# Mutating a helical minibinder against a Shewanella algae iron chaperone

The binder covers a largely hydrophobic surface of an iron chaperone from Shewanella algae, where helices and strands present aliphatic and aromatic side chains bordered by charged ones. All structures and effects on binding described here are computed, not measured.

Target sequence: MSNSDLKSSEVDDYISAQSADVRKVLEELRSVIWKSAPYICELMNYNIPAFALVEGGKREKQIMIAGYKKHVGFYPHPDVIEEFKNSYRASNTQKVLFNFL

Starting binder, 93 residues: GEEEEEEEEEEMREHRKVLKKIFRKLMRKAQAAMDEEEEIMEEEEEDEEEKKKKKERIMEKQKQLRFILARIMIIIMIIMELKEEEKKKKKKQ

Backbone model:
Amino acid sequence: MSNSDLKSSEVDDYISAQSADVRKVLEELRSVIWKSAPYICELMNYNIPAFALVEGGKREKQIMIAGYKKHVGFYPHPDVIEEFKNSYRASNTQKVLFNFL
Amino acid sequence: GEEEEEEEEEEMREHRKVLKKIFRKLMRKAQAAMDEEEEIMEEEEEDEEEKKKKKERIMEKQKQLRFILARIMIIIMIIMELKEEEKKKKKKQ
């Protein structure tokens, strides 16, 4: 499937409604997600953008992003975060991951 | 059939091999970015202009690292999904 078939206009609207700085970061995150998983499905879940590895995938199969006043949230499922921590234990990585999440 | 299942298992193994190569490359990039950030933080600055430039360089490295980590998280998620699919197929056997 092409990227245009999997993109959601609701996600477009959400990102467009954010402040310029937040919108830029969200668009970069969206691009990174698509580069990493070109078959991912965009949807809205909990009123924020979500990206499901399989069509109809629940929260466990999703990455979510959100815009706030001056920050962006990036939310993989906690099991993914735990797998990363088990695979890479450098303290600097934990510090960056904490600020990112 | 059995032949189709063997082809799917081989394709999944090859996909995981590619993903692990990408994961290892991204981990090296993340480590390099962290090392570079540490080197910048250890630099001494003499005036406010150097201090401002140092802050901007640190922020750029932190931004770079955040997007590298985002890619890593997505790759891990894909690998975990592939492992789950393999377990489901083994239970059907």

The binder's second helix makes most of the starting contacts, lying against target Leu29, Val32, Ile63, Phe74, Val80 and Phe84 and forming salt bridges with Glu28 and Lys61. Each round mutates the template, meaning the best design so far. Mutations are always in the binder, and the partners they contact are always in the target.

## Round 1: Gln31Asn, Met77Thr, Glu81Val

This combination is predicted to be tolerated, with no real gain, so the template stays. Thr77 gives up methionine's contacts with target Leu53 and Val80 but hydrogen-bonds to the His77 backbone. Val81 trades the Lys61 salt bridge for contact with Leu53, and Asn31 reaches Arg89. Gains and losses may cancel.

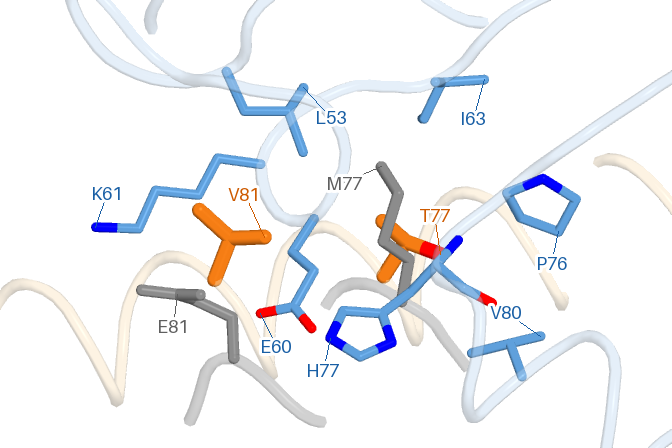
Met77Thr and Glu81Val near Leu53, Lys61 and His77, with old side chains gray, new ones orange and target residues blue. The close-ups each come from a single predicted structure, whose polar contacts are dashed; the text follows the consensus of the predictions, so the two can differ.

## Round 2: Arg71Phe, Glu81Phe, Glu84Ala

These mutations are predicted to be severely damaging, and no reliable complex emerges. In the template, Arg71 rests on target Val32 and both glutamates pair with Lys61. Removing three charges while adding two rings may suit these spots poorly.

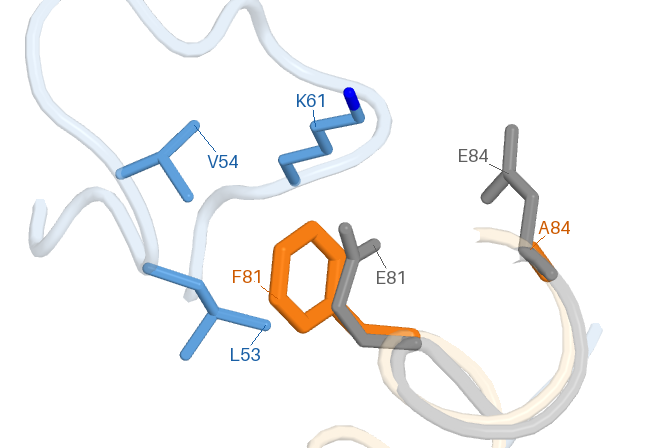
Glu81Phe and Glu84Ala beside target Leu53, Val54 and Lys61.

## Round 3: Leu65Gln, Ile78Val, Glu81Phe

The predicted effect is damaging. Gln65 replaces a nonpolar contact on target Val96 with a hydrogen bond to Tyr88, and Val78 meets Ala37. Phe81 spreads over Leu53, Val54 and Lys61 but cannot form a salt bridge. The new contacts apparently fail to repay the losses.

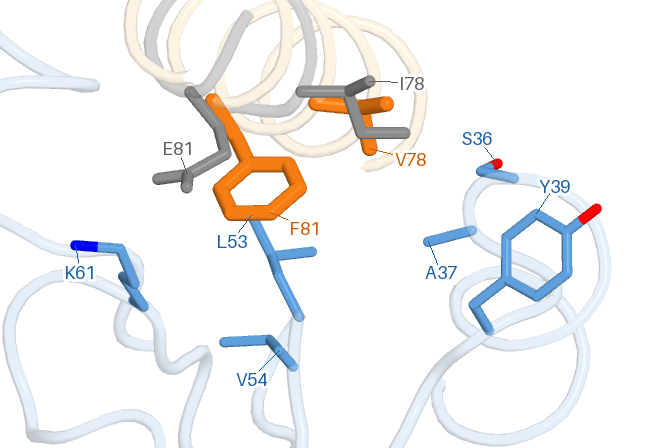
Glu81Phe and Ile78Val near target Ala37, Leu53, Val54 and Lys61.

## Round 4: Gln31Phe, Arg66Ile, Ala70Val

Together these are predicted to be highly damaging, leaving the binder's placement uncertain. Binder Gln31 and Arg66 have little contact to lose, whereas Ala70 sits against target Phe74. Valine branches close to the backbone and might crowd that site, though its effect is not isolated.

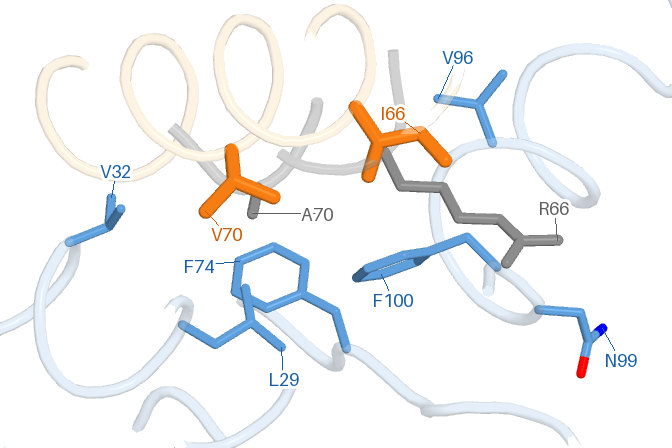
Ala70Val and Arg66Ile near target Leu29, Phe74 and Phe100.

## Round 5: Met34Asp, Ala70Arg, Met77Gln

A severely damaging result is predicted, with no dependable binding geometry. The template's Met34 touches target Asn92 and Thr93, Ala70 touches Phe74, and Met77 lies among Leu53, Ile63 and Val80. Burying charged or polar groups at the latter two sites probably costs them favorable interactions with water.

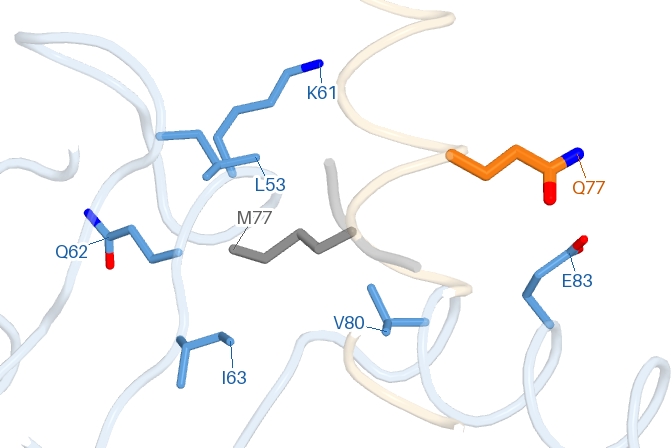
Met77Gln, overlaid on the template's pose, near target Leu53, Ile63 and Val80.

## Round 6: Phe23Ile, Met77Thr, Ile78Val

This set is predicted to be advantageous, and all three mutations enter the template. On the first helix, Ile23 reaches target Tyr88, where phenylalanine had no lasting partner. Thr77 lies against Leu53, Lys61 and Val80, and Val78 settles onto Ala37, Pro38 and Leu53, a region isoleucine only grazed. Smaller side chains may let the helices seat better. The gain comes despite binder Glu81 and Glu84 losing their salt bridges to Lys61.

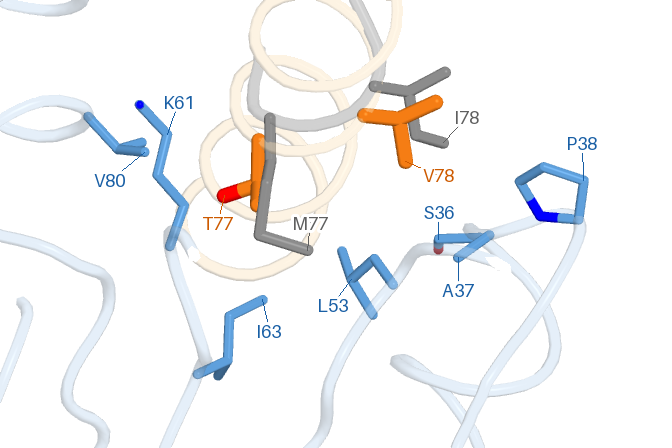
Met77Thr and Ile78Val near target Ala37, Pro38, Leu53 and Val80.

## Round 7: Ala70Glu, Ile74Val, Met80Val

The changes are predicted to be strongly damaging, and the binder adopts a different pose. Glu70 leaves target Phe74 to pair with Lys35, while binder Val80 moves to Leu53 and Lys61. Val74 loses isoleucine's hold on Val32, Ile33, Ser36 and Ile63. Added charge and reduced bulk plausibly undo the hydrophobic center.

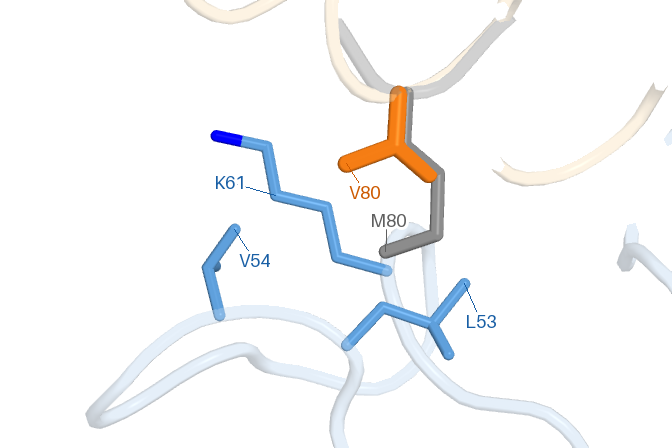
Met80Val near target Leu53, Val54 and Lys61, with the old binder overlaid on the new pose.

## Round 8: Ile23Asp, Phe67Arg, Ile72Tyr

This trio is predicted to be very damaging, and the binder cannot be placed reliably. In the template, Ile23 contacts target Tyr88, Ile72 contacts Phe84, and Phe67 covers Glu28, Leu29, Val32 and Phe100. Charges or a larger polar ring probably mismatch these mostly nonpolar partners.

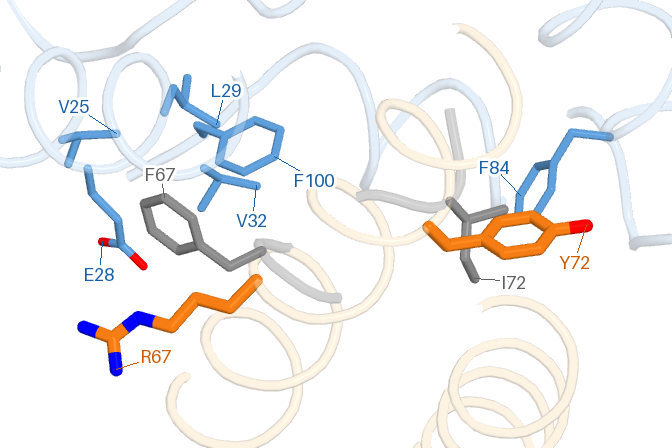
Phe67Arg and Ile72Tyr near target Leu29, Val32, Phe84 and Phe100.

## Round 9: Ala30Leu, Arg66Gln, Ala70Met

The prediction is advantageous, and the template takes on all three mutations. Leu30 gains contacts with target Ala90 and Thr93. Met70 keeps Phe74 and extends to Leu29, suggesting that a flexible, unbranched hydrophobe fills space alanine leaves empty. Gln66 gives up arginine's contacts with Asn99 and Phe100.

The pose shifts, bringing binder His15 and Leu19 onto target Ser36 and moving Ile23 from Tyr88 to Leu97. This broader use of the first helix may contribute.

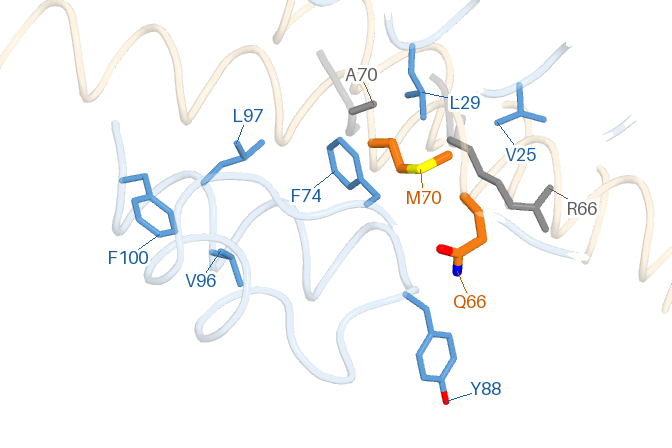
Ala70Met and Arg66Gln near target Leu29, Phe74 and Phe100.

## Round 10: His15Tyr, Met34Lys, Arg71Lys

Against the new template, these are predicted to be severely damaging. Tyr15 hydrogen-bonds to the backbone of target Lys35 and Ser36 but loses Pro38, and Lys71 adds a salt bridge with Glu28. Lys34 loses methionine's packing on Arg89 and Ala90. Binder Ile23 and Met27 also shed contacts, so a loosened first helix may outweigh the new polar bonds.

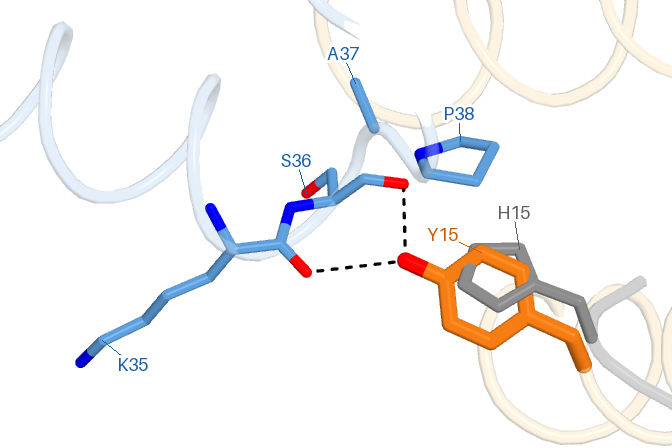
His15Tyr beside target Lys35, Ser36 and Pro38.

## Round 11: Leu19Pro, Met73Ala, Glu81Leu

The predicted outcome is highly damaging, without a trustworthy complex. Proline tends to break helices, and here it replaces a leucine resting on target Ser36. Alanine is unlikely to match Met73's reach across Phe74, Pro76, Val80 and Phe84, and Leu81 has no charge to pair with Lys61. Any of these could contribute.

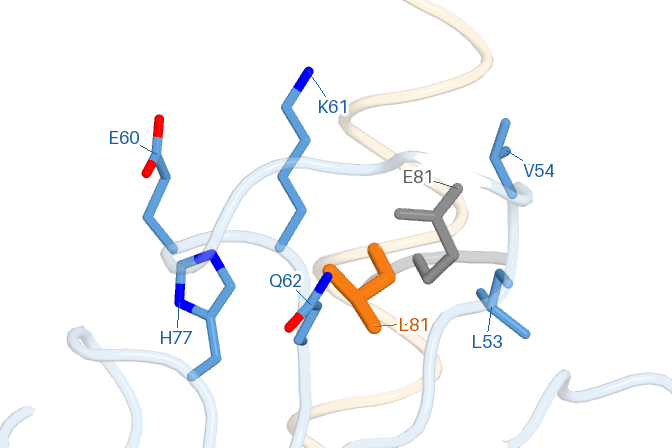
Glu81Leu near target Leu53, Val54 and Lys61.

## Round 12: His15Tyr, Phe67Leu, Thr77Ala

These substitutions are predicted to be strongly damaging. Leu67 only brushes target Glu28 and Leu29, which the ring covered, and Ala77 loses both Ile63 and the hydrogen bond to His77. Tyr15 retains Ser36 and Pro38 as the pose shifts, so the two smaller side chains seem the likelier causes.

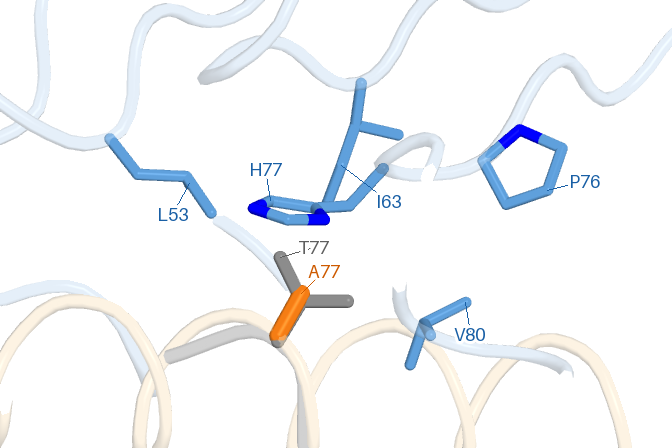
Thr77Ala near target Ile63, His77 and Val80.

## Round 13: Thr77Tyr, Ile79Arg, Glu81Trp

A heavily damaging effect is predicted. Tyr77 hydrogen-bonds to the backbone of target Glu60 instead of His77, Arg79 loses Leu101, and Trp81 touches Val54 and Lys61 without a salt bridge. The large rings may force the accompanying shift, which takes binder His15 and Leu19 off Ser36.

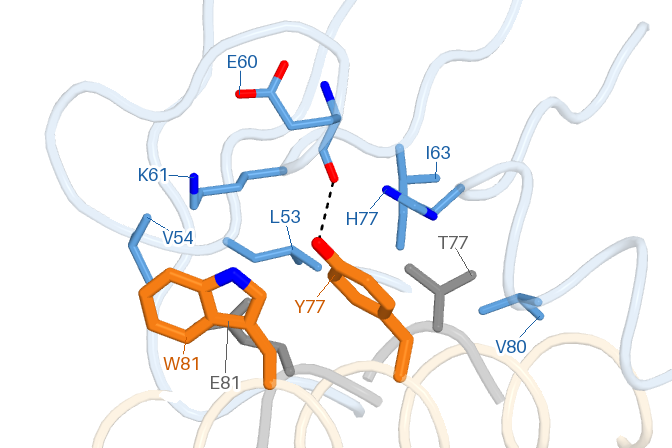
Thr77Tyr and Glu81Trp near target Val54, Glu60, Lys61 and His77.

## Round 14: Met34Glu, Met70Ser, Glu81Val

In combination, these are predicted to be very damaging. Glu34 exchanges packing on target Arg89 and Ala90 for hydrogen bonds to Ser91. Ser70 keeps Phe74 but loses Leu29, and Val81 drops Val54 and the salt bridge. Since Val81 is part of the tolerated set in round 1, the lost methionines may matter more, although the templates differ.

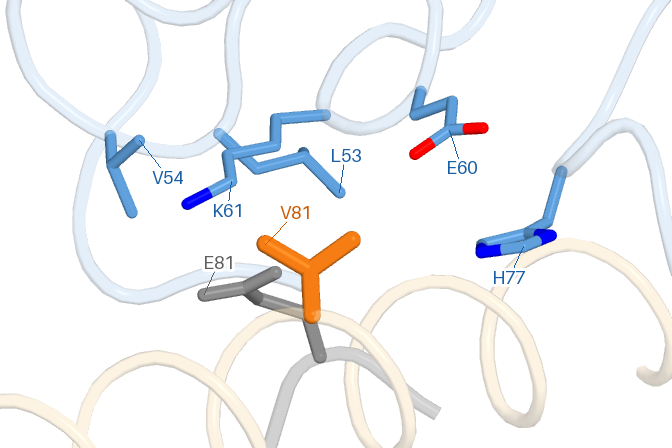
Glu81Val near target Leu53, Val54 and Lys61.

## Round 15: His15Gln, Ile23Glu, Ile76Asp

This set is predicted to be severely damaging. Binder Ile76 nestles among target Phe84, Leu97 and Phe100, whereas Asp76 ends up by Val80 and the like-charged Glu83. Glu23 leaves Leu97 and Leu101 to hydrogen-bond with Tyr88, and Gln15 loses the bond to Ser36. The hydrophobic patch probably accommodates carboxylates poorly.

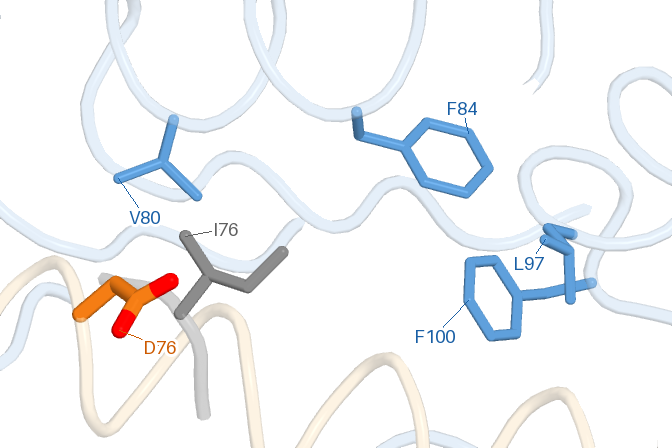
Ile76Asp near target Val80, Phe84, Leu97 and Phe100.

## Round 16: Lys20Arg, Phe67Leu, Met73Gln

Here the prediction is strongly damaging. Arg20 finds no steady partner, though lysine had little contact either. Leu67 loses target Leu29, and Gln73 keeps Phe74 and Val80 but loses Pro76 and Phe84. Glutamine is close to methionine in size, so its polarity may be the difficulty.

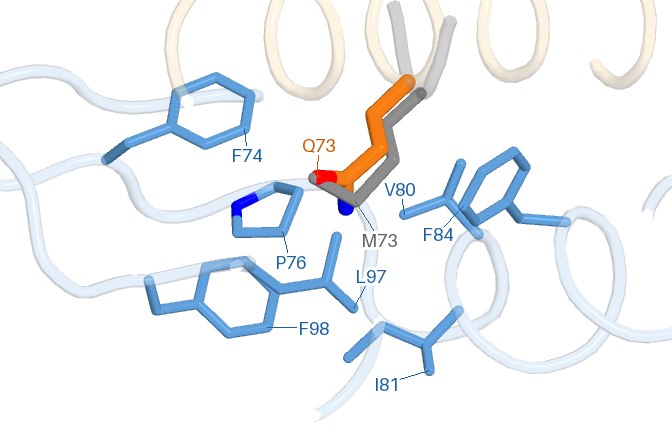
Met73Gln near target Phe74, Pro76, Val80 and Phe84.

## Round 17: Phe67Leu, Val78Ile, Glu81Val

The three are predicted to be highly damaging. Leu67 again loses target Leu29, and Val81 loses Val54 and the salt bridge. Ile78 adds contact with Leu53, yet the binder shifts and its first helix releases Ser36 and Leu97. Extra bulk at position 78 may combine with a weaker anchor at 67 to unseat it.

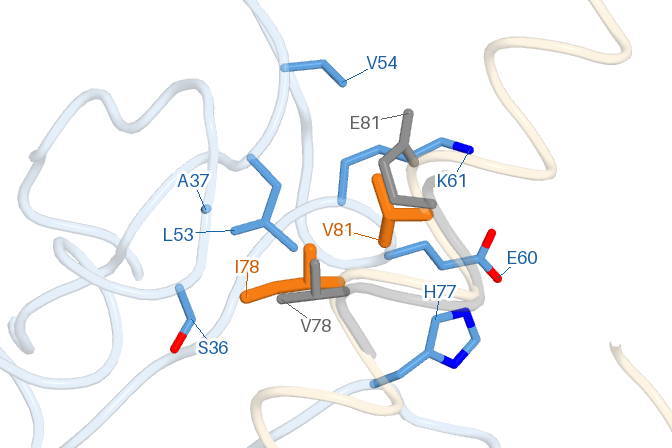
Glu81Val and Val78Ile near target Ser36, Ala37, Leu53 and Lys61.

## Round 18: Leu19Arg, Arg71Gln, Ile79Leu

These mutations are predicted to be damaging. Arg19 hydrogen-bonds to the backbone of target Ser36, while binder His15 loses its own bond there. Gln71 preserves the Val32 contact, but Leu79 leaves Leu101 and Ile23 leaves Leu97. Lost nonpolar packing in the shifted pose is a plausible cause.

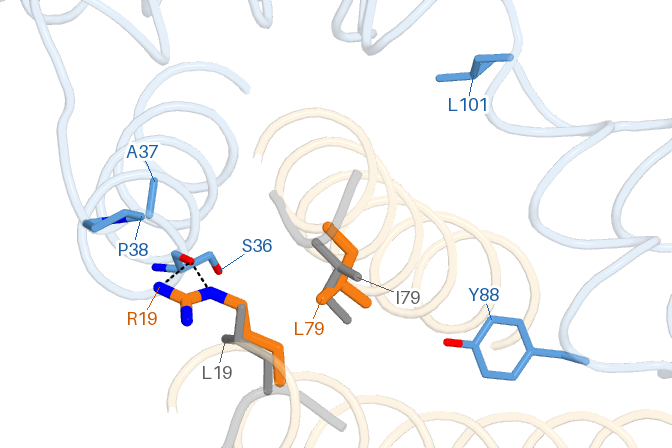
Leu19Arg and Ile79Leu near target Ser36, Tyr88 and Leu101.

## The resulting design

The best design comes from round 9 and carries Phe23Ile, Ala30Leu, Arg66Gln, Ala70Met, Met77Thr and Ile78Val. Together they are predicted to be strongly advantageous over the start.

Final sequence: GEEEEEEEEEEMREHRKVLKKIIRKLMRKLQAAMDEEEEIMEEEEEDEEEKKKKKERIMEKQKQLQFILMRIMIIITVIMELKEEEKKKKKKQ

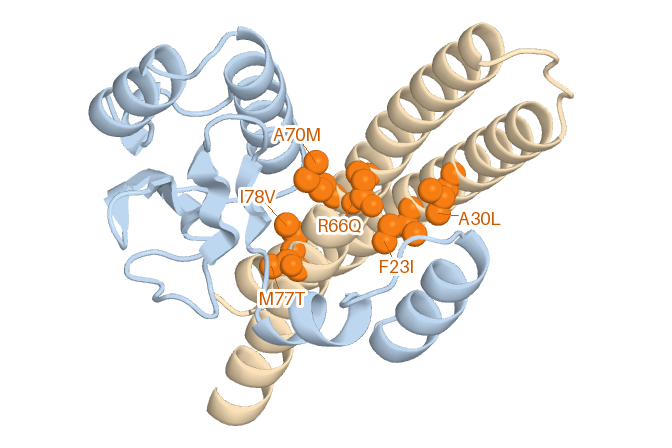
The final complex, with the target pale blue, the binder pale orange and side chains that differ from the start as orange spheres.

## What this target wants from a binder

The predictions favor a hydrophobic face on the binder's second helix: Phe67 on target Leu29, flexible Met70 and Met73 around Phe74, Ile74 against Val32 and Ile63, and Ile76 among Phe84, Leu97 and Phe100. Further along they favor compact residues, with Thr77 bonding to the target's His77 backbone and Val78 beside Ala37. Binder Glu81 and Glu84 complement Lys61, although an earlier template improves without those salt bridges.

On the first helix, nonpolar Ile23, Met27, Leu30 and Met34 cover the target stretch from Arg89 to Leu101, while His15 and Leu19 meet Ser36.

Because mutations come in threes, individual preferences remain inferences. The predictions disfavor sets that put charge at binder positions 23, 34, 67, 70 or 76, shrink the hydrophobes at 67, 70, 73 or 74, place large rings at 77 or 81, or introduce proline into the first helix.